# Fitting an antibody to an acidic helical surface

How do you grip a surface that is comfortable in water? Our target, an acetyl-CoA dehydrogenase-like C-terminal domain-containing protein from Gammaproteobacteria, presents helices rich in carboxylates, mixed with amides and small side chains. An antibody Fv must cover them while compensating for the water it displaces.

The target: MFADEIRHFTANASAELGEFTQPLNAAVDTLDELTAWLLDRAQGNPNEIGAASVEYLQVFGYTAYAYMWALMAKAAIGKATEDDFYAGKLGTARFYFARLLPRIHSLSASVKAGSESLYELDVAHF

The starting Fv: VH: QVQLVQSGAEVKKPGASVKVSCKASGYIFRLSYIHWVRQAPGQGLEWMGYIYPKDDLTKYNEKFKGKATMTSDTSASTAYMELSSLRSDDTAVYYCARKRSGYYYLDYWGQGTTVTVSS VL: DIVMTQSPSTLSASVGDRVTITCKASQSVGKFFAWYQQKPGKAPKLLISDASTLQSGVPSRFSGSGSGTEFTLTISSLQPDDFATYFCQQILAFPQTFGQGTKLEIK

Predicted structure:
């Protein structure tokens, strides 16, 4: 339901919000892919859930904050030229999307590395 | 291997309907977008809209609302686009294309389906 | 709608030439921009995403640059396989829109 809410928002948002809604939509797609990937791998190896749970929760968290900042940008974008408070909020949203949200790429790679890197360390000790 | 295989060419009379299929393989169908793009003879590419099969979420280019209906069958890994009330200016090649998960570009395309509308 | 205007519409060039194709957006699209190659009778193929990121399997002679309203596709040393039609696309806003295309022909 969380992802469905975000997709509804991004599908119906005005064109002026595209700089926020496009990467937000990509982030929620990444989260859904990771969820499906983990569930598939867990059926074969339960250690996959444990190995990736921190990074998965971080992707979830970054996506949730991106959604909150996109909502803030929606509220601010029509008011930013006349009110420094809303200009500041819009600038912070742009910073978040440019500097912080991209971290999901490396976190997603870590999730997909799964338990294999942990097993490699164990094997190397023998 | 990601692959999108579309249904064959169609010749229709004005006023008829046509339903183009796009069968996907090599990825989790329900979790990627299928976009539809048309190319009239000798013309450029025109974005028609998309479907997200997990939720049946659709987005249409306003130009094609009422003309095109996008659906999917997740159990068959197949997306569909139906064009109604065909006119001669609906003659085009219709492509399906996948939007890669986590990105927003069309990375794999079907081979195209030629729809010809003539009296 | 954001209008994407390519220039030139047709470009004649020889193997080994450096060619440049431009695309202008009617309003800023940031880096939400892609280039596609289409050969006759074939579907388009994604070449460059995010204005400058080459897709896997695309030769390094292709490069993209630009942001905002002006973008370029450059082929540093034209090969026989490169004669095709090239389309730009913006994905910032719905409806997504393509440029009208640039046909690259052998001289």
């Amino acid at each position: 339901m969380f992802a469905d809410e975000i997709r509804h928002f991004t599908a119906n948002a005005s064109a002026e919000l595209g700089e926020f809604t496009q990467p937000l939509n990509a982030a929620v797609d990444t989260l859904d892919e990771l969820t499906a990937w983990l569930l598939d791998r867990a059926q074969g190896n339960p250690n996959e859930i444990g190995a990736a749970s921190v990074e998965y929760l971080q992707v979830f968290g970054y996506t949730a904050y991106a959604y909150m900042w996109a909502l803030m940008a929606k509220a601010a974008i029509g008011k930013a030229t006349e009110d420094d408070f809303y200009a500041g909020k819009l600038g912070t949203a742009r910073f978040y999307f440019a500097r912080l949200l991209p971290r999901i790429h490396s976190l997603s790679a870590s999730v997909k590395a799964g338990s294999e890197s942990l097993y490699e360390l164990d094997v190397a000790h023998f | 291997q990601v692959q999108l295989v579309q249904s064959g060419a169609e010749v229709k009379k004005p006023g008829a309907s046509v339903k183009v299929s796009c069968k996907a393989s090599g990825y989790i169908f329900r979790l990627s977008y299928i976009h539809w793009v048309r190319q009239a003879p000798g013309q450029g590419l025109e974005w028609m809209g998309y479907i997200y099969p997990k939720d049946d979420l659709t987005k249409y280019n306003e130009k094609f609302k009422g003309k095109a209906t996008m659906t999917s069958d997740t159990s068959a890994s197949t997306a569909y686009m139906e064009l109604s009330s065909l006119r001669s200016d609906d003659t085009a090649v219709y492509y399906c294309a996948r939007k890669r998960s986590g990105y927003y570009y069309l990375d794999y395309w079907g081979q195209g389906t030629t729809v010809t509308v003539s009296s | 709608d954001i209008v994407m205007t390519q220039s030139p519409s047709t470009l004649s060039a020889s193997v080994g030439d450096r060619v440049t194709i431009t695309c202008k957006a009617s309003q800023s699209v940031g880096k939400f921009f892609a280039w596609y190659q289409q050969k006759p009778g074939k579907a388009p193929k994604l070449l460059i995403s995010d204005a400058s990121t080459l897709q896997s399997g695309v030769p390094s002679r292709f490069s993209g640059s630009g942001s905002g309203t002006e973008f370029t596709l450059t082929i540093s040393s034209l090969q026989p396989d490169d004669f095709a039609t090239y389309f730009c696309q913006q994905i910032l806003a719905f409806p997504q829109t393509f440029g009208q295309g640039t046909k690259l022909e052998i001289k």

Numbering runs sequentially along each chain. Every structure and every effect on binding here is computed rather than measured. We compare each design with the parent, meaning the best one so far.

## Heavy-chain I28M + Y33W + K59E

We begin with three heavy-chain swaps. Ile28 grazes target Ala36, Tyr33 hydrogen-bonds to target Arg7, Asn25 and Asp29, and Lys59 bonds to the backbone of target Ala11.

The computed call on binding is strongly unfavorable, so the parent stays. No reliable pose emerges. Tryptophan may disrupt the tyrosine's polar network, but we cannot separate the swaps.

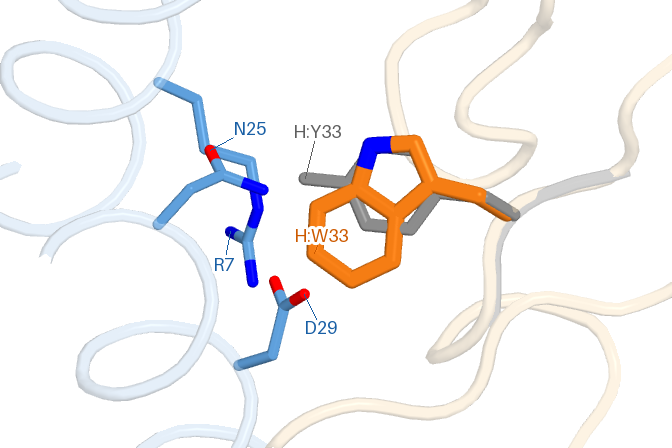
Heavy-chain Y33W laid onto the parent's pose, with the old side chain gray, the new one orange, and target Arg7, Asn25 and Asp29 blue. Here and below, any dashes link polar atoms that lie close in one sampled model; the text counts only contacts that most of the models share.

## Heavy-chain G102P

Heavy-chain Gly102, in CDR-H3, lightly brushes target Ala26, Asp29 and Thr30.

After G102P, we expect a large loss of affinity, and we keep the parent. The Fv cannot be placed with confidence. Perhaps the loop needs glycine's small size or backbone freedom.

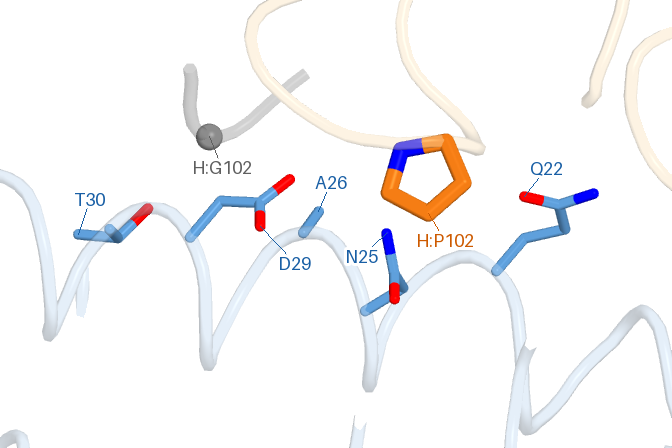
Heavy-chain G102P on the parent's pose, beside target Gln22, Asn25, Ala26, Asp29 and Thr30.

## Heavy-chain Y104F

Heavy-chain Tyr104 rests against target Gln22, Pro23 and Ala26. This swap removes only its hydroxyl.

Binding-wise, the variant is predicted to be badly impaired, and we drop it. Its pose is uncertain, and the parent's contacts, which show no bond from that hydroxyl, do not explain the result.

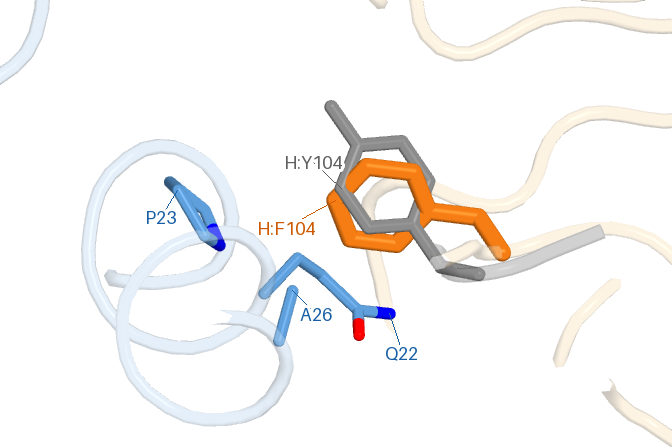
Heavy-chain Y104F beside target Gln22, Pro23 and Ala26.

## Heavy-chain Y33F + light-chain L92Y + F94N

Here heavy-chain Tyr33 gives up the hydroxyl facing target Arg7, Asn25 and Asp29. Light-chain Leu92 lies against target Gly18 and bonds through its backbone to Gln22, while light-chain Phe94 skims target Thr10 and Gln22.

We annotate this design as sharply reducing predicted affinity, and set it aside. It has no dependable pose. Losing the hydroxyl's bonds is one plausible cause among the three changes.

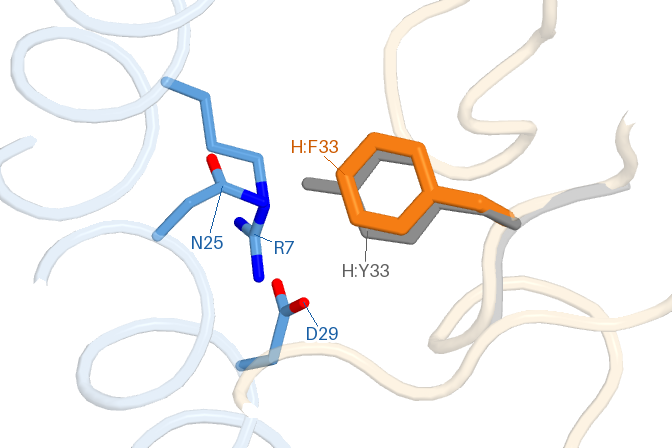
Heavy-chain Y33F on the parent's pose, with target Arg7, Asn25 and Asp29.

## Heavy-chain Y52Q

In CDR-H2, heavy-chain Tyr52 both leans on target Arg7 and hydrogen-bonds to it.

Evaluated for binding, Y52Q draws a very unfavorable prediction, and the parent stands. No convincing pose appears. Glutamine can form hydrogen bonds, but the arginine may prefer tyrosine's broad ring and reach.

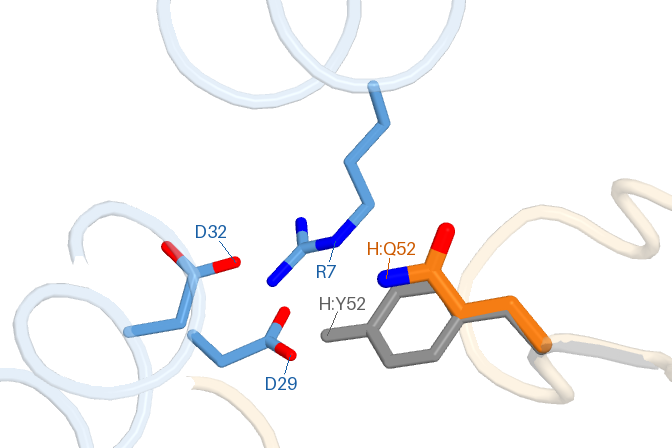
Heavy-chain Y52Q on the parent's pose, with target Arg7, Asp29 and Asp32.

## Heavy-chain S101T + light-chain I91V + F94Y

Heavy-chain Ser101 hydrogen-bonds to the backbone of target Asp29. In CDR-L3, light-chain Ile91 bonds through its own backbone to target Gln22, which light-chain Phe94 just reaches.

After these swaps, the binder is expected to gain affinity, and it becomes the parent. Heavy-chain Thr101 trades the hydrogen bond for packing against target Asp29 and Glu33. Light-chain Val91 keeps its bond, and Tyr94 remains marginal. Threonine's extra methyl may improve the fit, though no design isolates it.

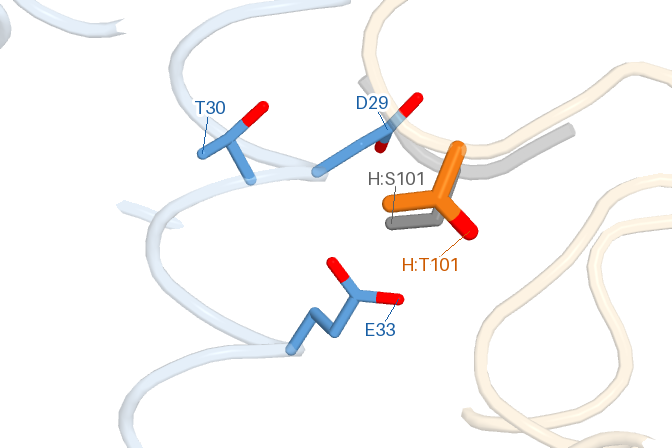
Heavy-chain S101T with target Asp29, Thr30 and Glu33.

## Heavy-chain S32A + Y104L + light-chain Y94F

Heavy-chain Ser32 has no steady target contact, heavy-chain Tyr104 covers target Gln22, Pro23 and Ala26, and light-chain Tyr94 grazes that same glutamine.

In modelled binding, this variant is severely impaired, so we retain the parent. Without a trustworthy pose, we cannot tell which swap is responsible.

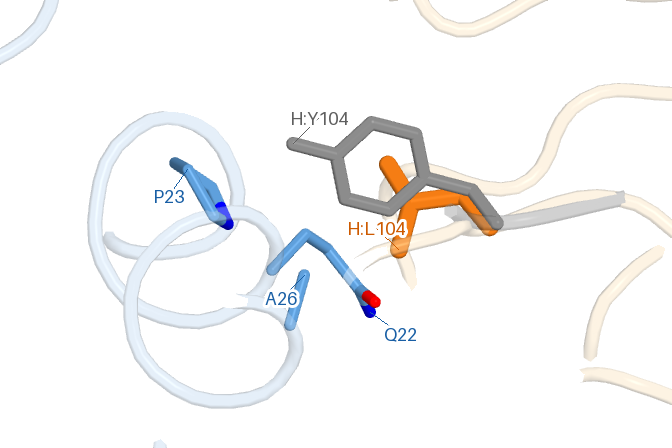
Heavy-chain Y104L on the parent's pose, with target Gln22, Pro23 and Ala26.

## Heavy-chain Y52Q + light-chain F32Y + L92G

In this parent, heavy-chain Tyr52 bonds to target Arg7 and Asp32. Light-chain Phe32 covers target Glu19, Gln22 and Pro23, and light-chain Leu92 covers target Gly18 and Glu19.

The predicted label is strongly affinity-reducing, and nothing carries forward. The pose is unresolved. Y52Q was already costly alone, and removing the leucine side chain may sacrifice more packing.

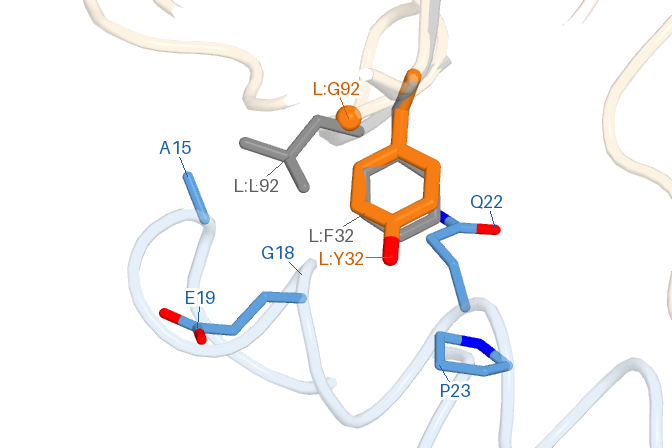
Light-chain F32Y + L92G on the parent's pose, with target Ala15, Gly18, Glu19, Gln22 and Pro23.

## Heavy-chain D55G + T101A + light-chain F32R

Heavy-chain Asp55 sits near a like charge, target Asp4. Heavy-chain Thr101 meets target Asp29 and Glu33, and light-chain Phe32 spans target Glu19, Gln22 and Pro23.

The computed verdict on binding is heavily unfavorable, and the parent remains. We get no firm pose. Lost packing may outweigh any benefit from making the binder more positive.

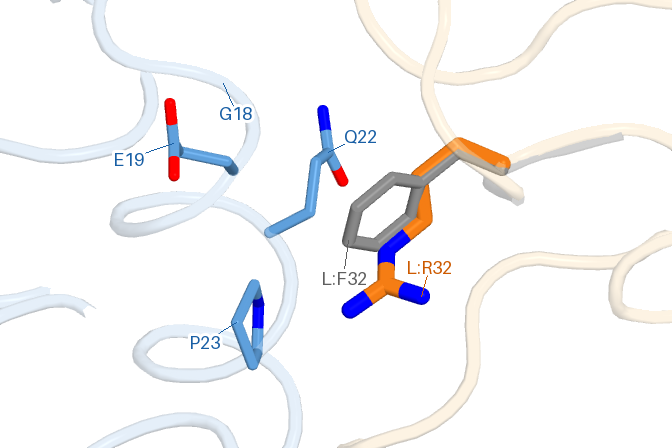
Light-chain F32R on the parent's pose, with target Gly18, Glu19, Gln22 and Pro23.

## Heavy-chain D107A + light-chain K31D + Y94F

Neither heavy-chain Asp107 nor light-chain Lys31 steadily touches the target, and light-chain Tyr94 only brushes target Gln22.

With these swaps, predicted affinity rises, giving us a new parent. Their own contacts are unchanged, but others shift. Heavy-chain Tyr33 moves its packing from target Asp29 to Asn25 and loses its Asp29 bond. Heavy-chain Lys99 bonds to target Asn25, heavy-chain Leu57 reaches target Ala11, and heavy-chain Lys54 no longer sits near the like-charged target Arg7. The benefit may be indirect, and we cannot assign it to one swap.

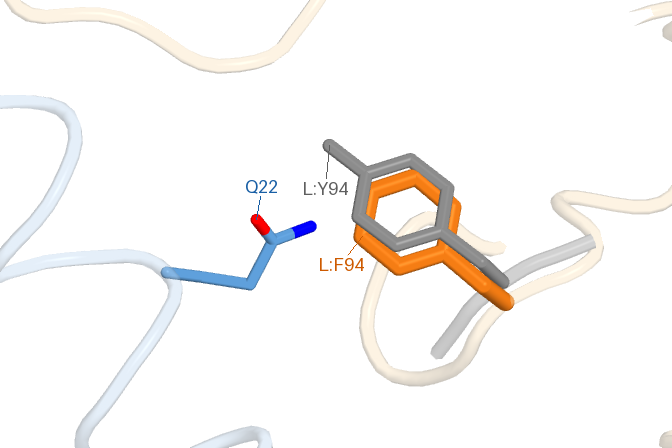
Light-chain Y94F beside target Gln22.

## Heavy-chain G102Y

Heavy-chain Gly102 still skims target Ala26, Asp29 and Thr30. This swap gives it an aromatic side chain.

Binding is predicted to be greatly impaired, so glycine stays. The tyrosine contacts target Ala26, Ala27, Ile104 and His105, while heavy-chain Lys99 loses its bond to target Asn25. As with proline, replacing glycine may disturb how the loop sits.

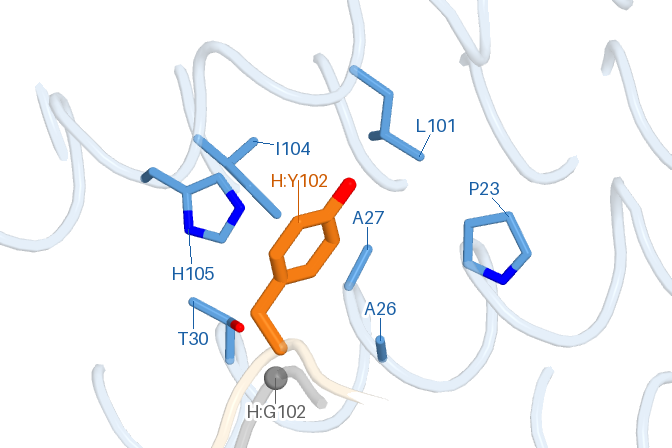
Heavy-chain G102Y among target residues including Ala26, Ala27, Ile104 and His105.

## Light-chain L92F

Light-chain Leu92 lies over target Gly18 and Glu19. The swap replaces its branched side chain with a ring.

Our annotation is a steep fall in predicted affinity, and we keep leucine. Phenylalanine holds target Glu19 but loses Gly18, and heavy-chain Lys99 again releases target Asn25. Leucine probably fits better into the shallow spot that glycine leaves on the helix.

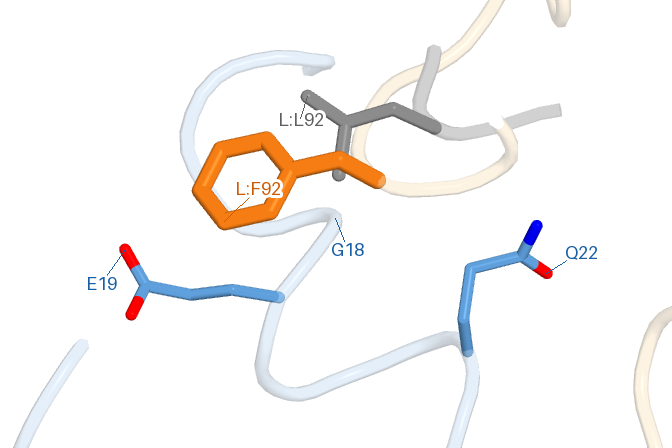
Light-chain L92F with target Gly18, Glu19 and Gln22.

## Heavy-chain Y104L

Now Y104L comes alone, replacing the heavy-chain ring that covers target Gln22, Pro23 and Ala26.

The call on predicted binding is favorable, and this design becomes the parent. Leucine packs only against target Gln22, which regains a hydrogen bond with the backbone of light-chain Leu92. A smaller, nonaromatic side chain may let the light chain settle. The earlier loss with Y104L may therefore reflect heavy-chain S32A or the different parent.

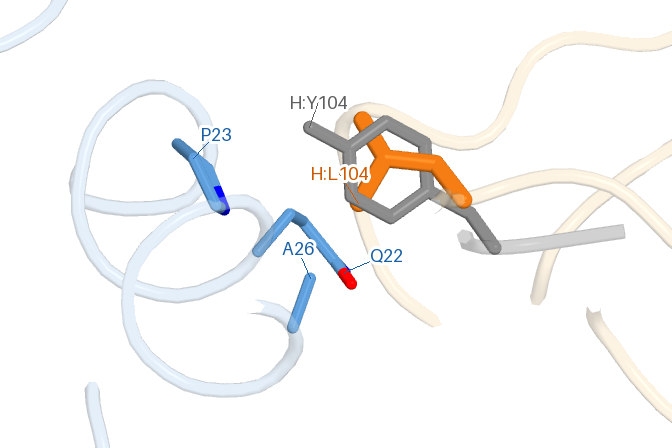
Heavy-chain Y104L with target Gln22, Pro23 and Ala26.

## Light-chain F94H

Light-chain Phe94 now presses against target Gln22.

After F94H, the binder is expected to lose much affinity, so phenylalanine stays. No secure pose is found. Since phenylalanine and tyrosine both appear in improved designs, histidine, like asparagine, may be too small or too polar.

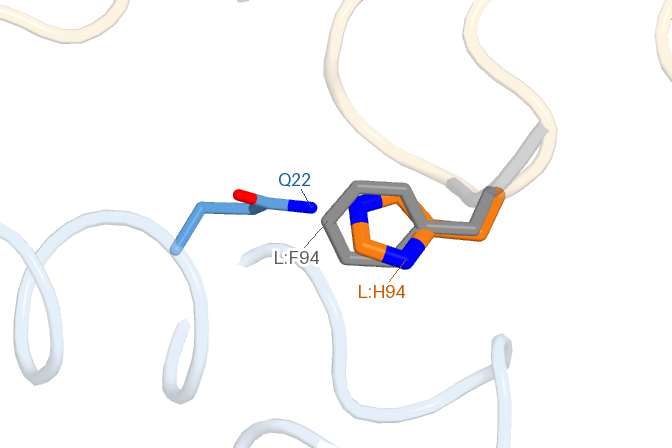
Light-chain F94H on the parent's pose, beside target Gln22.

## Heavy-chain R30G + Y52H + light-chain F32N

Heavy-chain Arg30 grazes target Ala36, heavy-chain Tyr52 bonds to target Arg7 and Asp32, and light-chain Phe32 covers target Glu19, Gln22 and Pro23.

For binding, the prediction is a deeply impaired variant, and the parent holds. Heavy-chain His52 keeps target Arg7 but loses Asp32, while heavy-chain Gly30 and light-chain Asn32 make no steady contact. Light-chain Leu92 and Phe94 lose packing on target Gly18 and Gln22, respectively. New hydrogen bonds from heavy-chain Tyr50 and Lys59 apparently cannot compensate.

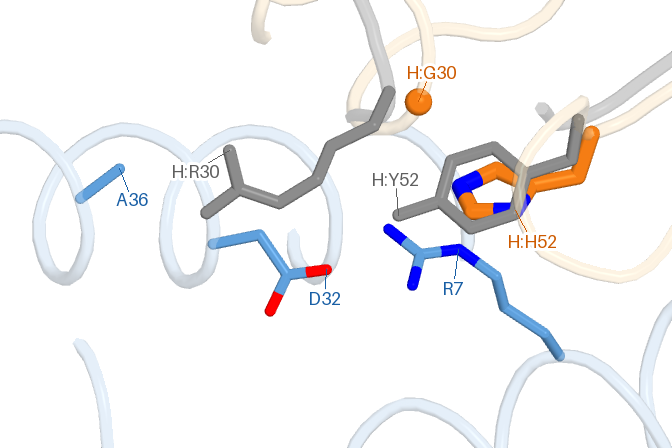
Heavy-chain Y52H + R30G with target Arg7, Asp32 and Ala36.

## Heavy-chain S101T + Y104L + D107A + light-chain K31D + I91V

These accumulated swaps make the overall best design, which ranks far above the start in predicted binding.

Its sequence: VH: QVQLVQSGAEVKKPGASVKVSCKASGYIFRLSYIHWVRQAPGQGLEWMGYIYPKDDLTKYNEKFKGKATMTSDTSASTAYMELSSLRSDDTAVYYCARKRTGYLYLAYWGQGTTVTVSS VL: DIVMTQSPSTLSASVGDRVTITCKASQSVGDFFAWYQQKPGKAPKLLISDASTLQSGVPSRFSGSGSGTEFTLTISSLQPDDFATYFCQQVLAFPQTFGQGTKLEIK

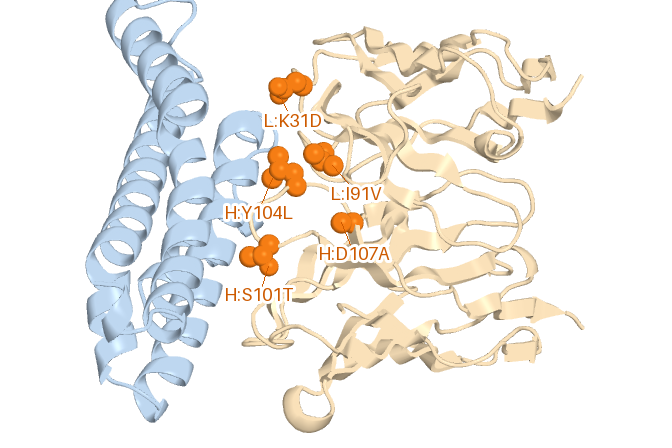
The whole final complex, with the target pale blue, the binder pale orange, and side chains that differ from the start as orange spheres.

So what does this target want? Around its Arg7, Asn25 and Asp32, the predictions favor heavy-chain Tyr33 and Tyr52, which combine packing with hydrogen bonds. In heavy-chain CDR-H3, they favor threonine at 101 against target Asp29 and Glu33, glycine at 102 and, in this background, leucine at 104.

Around target Gly18 to Pro23, they favor a nonpolar cover of light-chain Phe32, Leu92 and Phe94, with the backbones of light-chain Val91 and Leu92 bonding to target Gln22.

They disfavor proline or bulk at heavy-chain 102, a ring at light-chain 92, and smaller polar replacements for the interface aromatics. On this surface, the predictions reward a well-fitting side chain more consistently than one that simply touches more residues.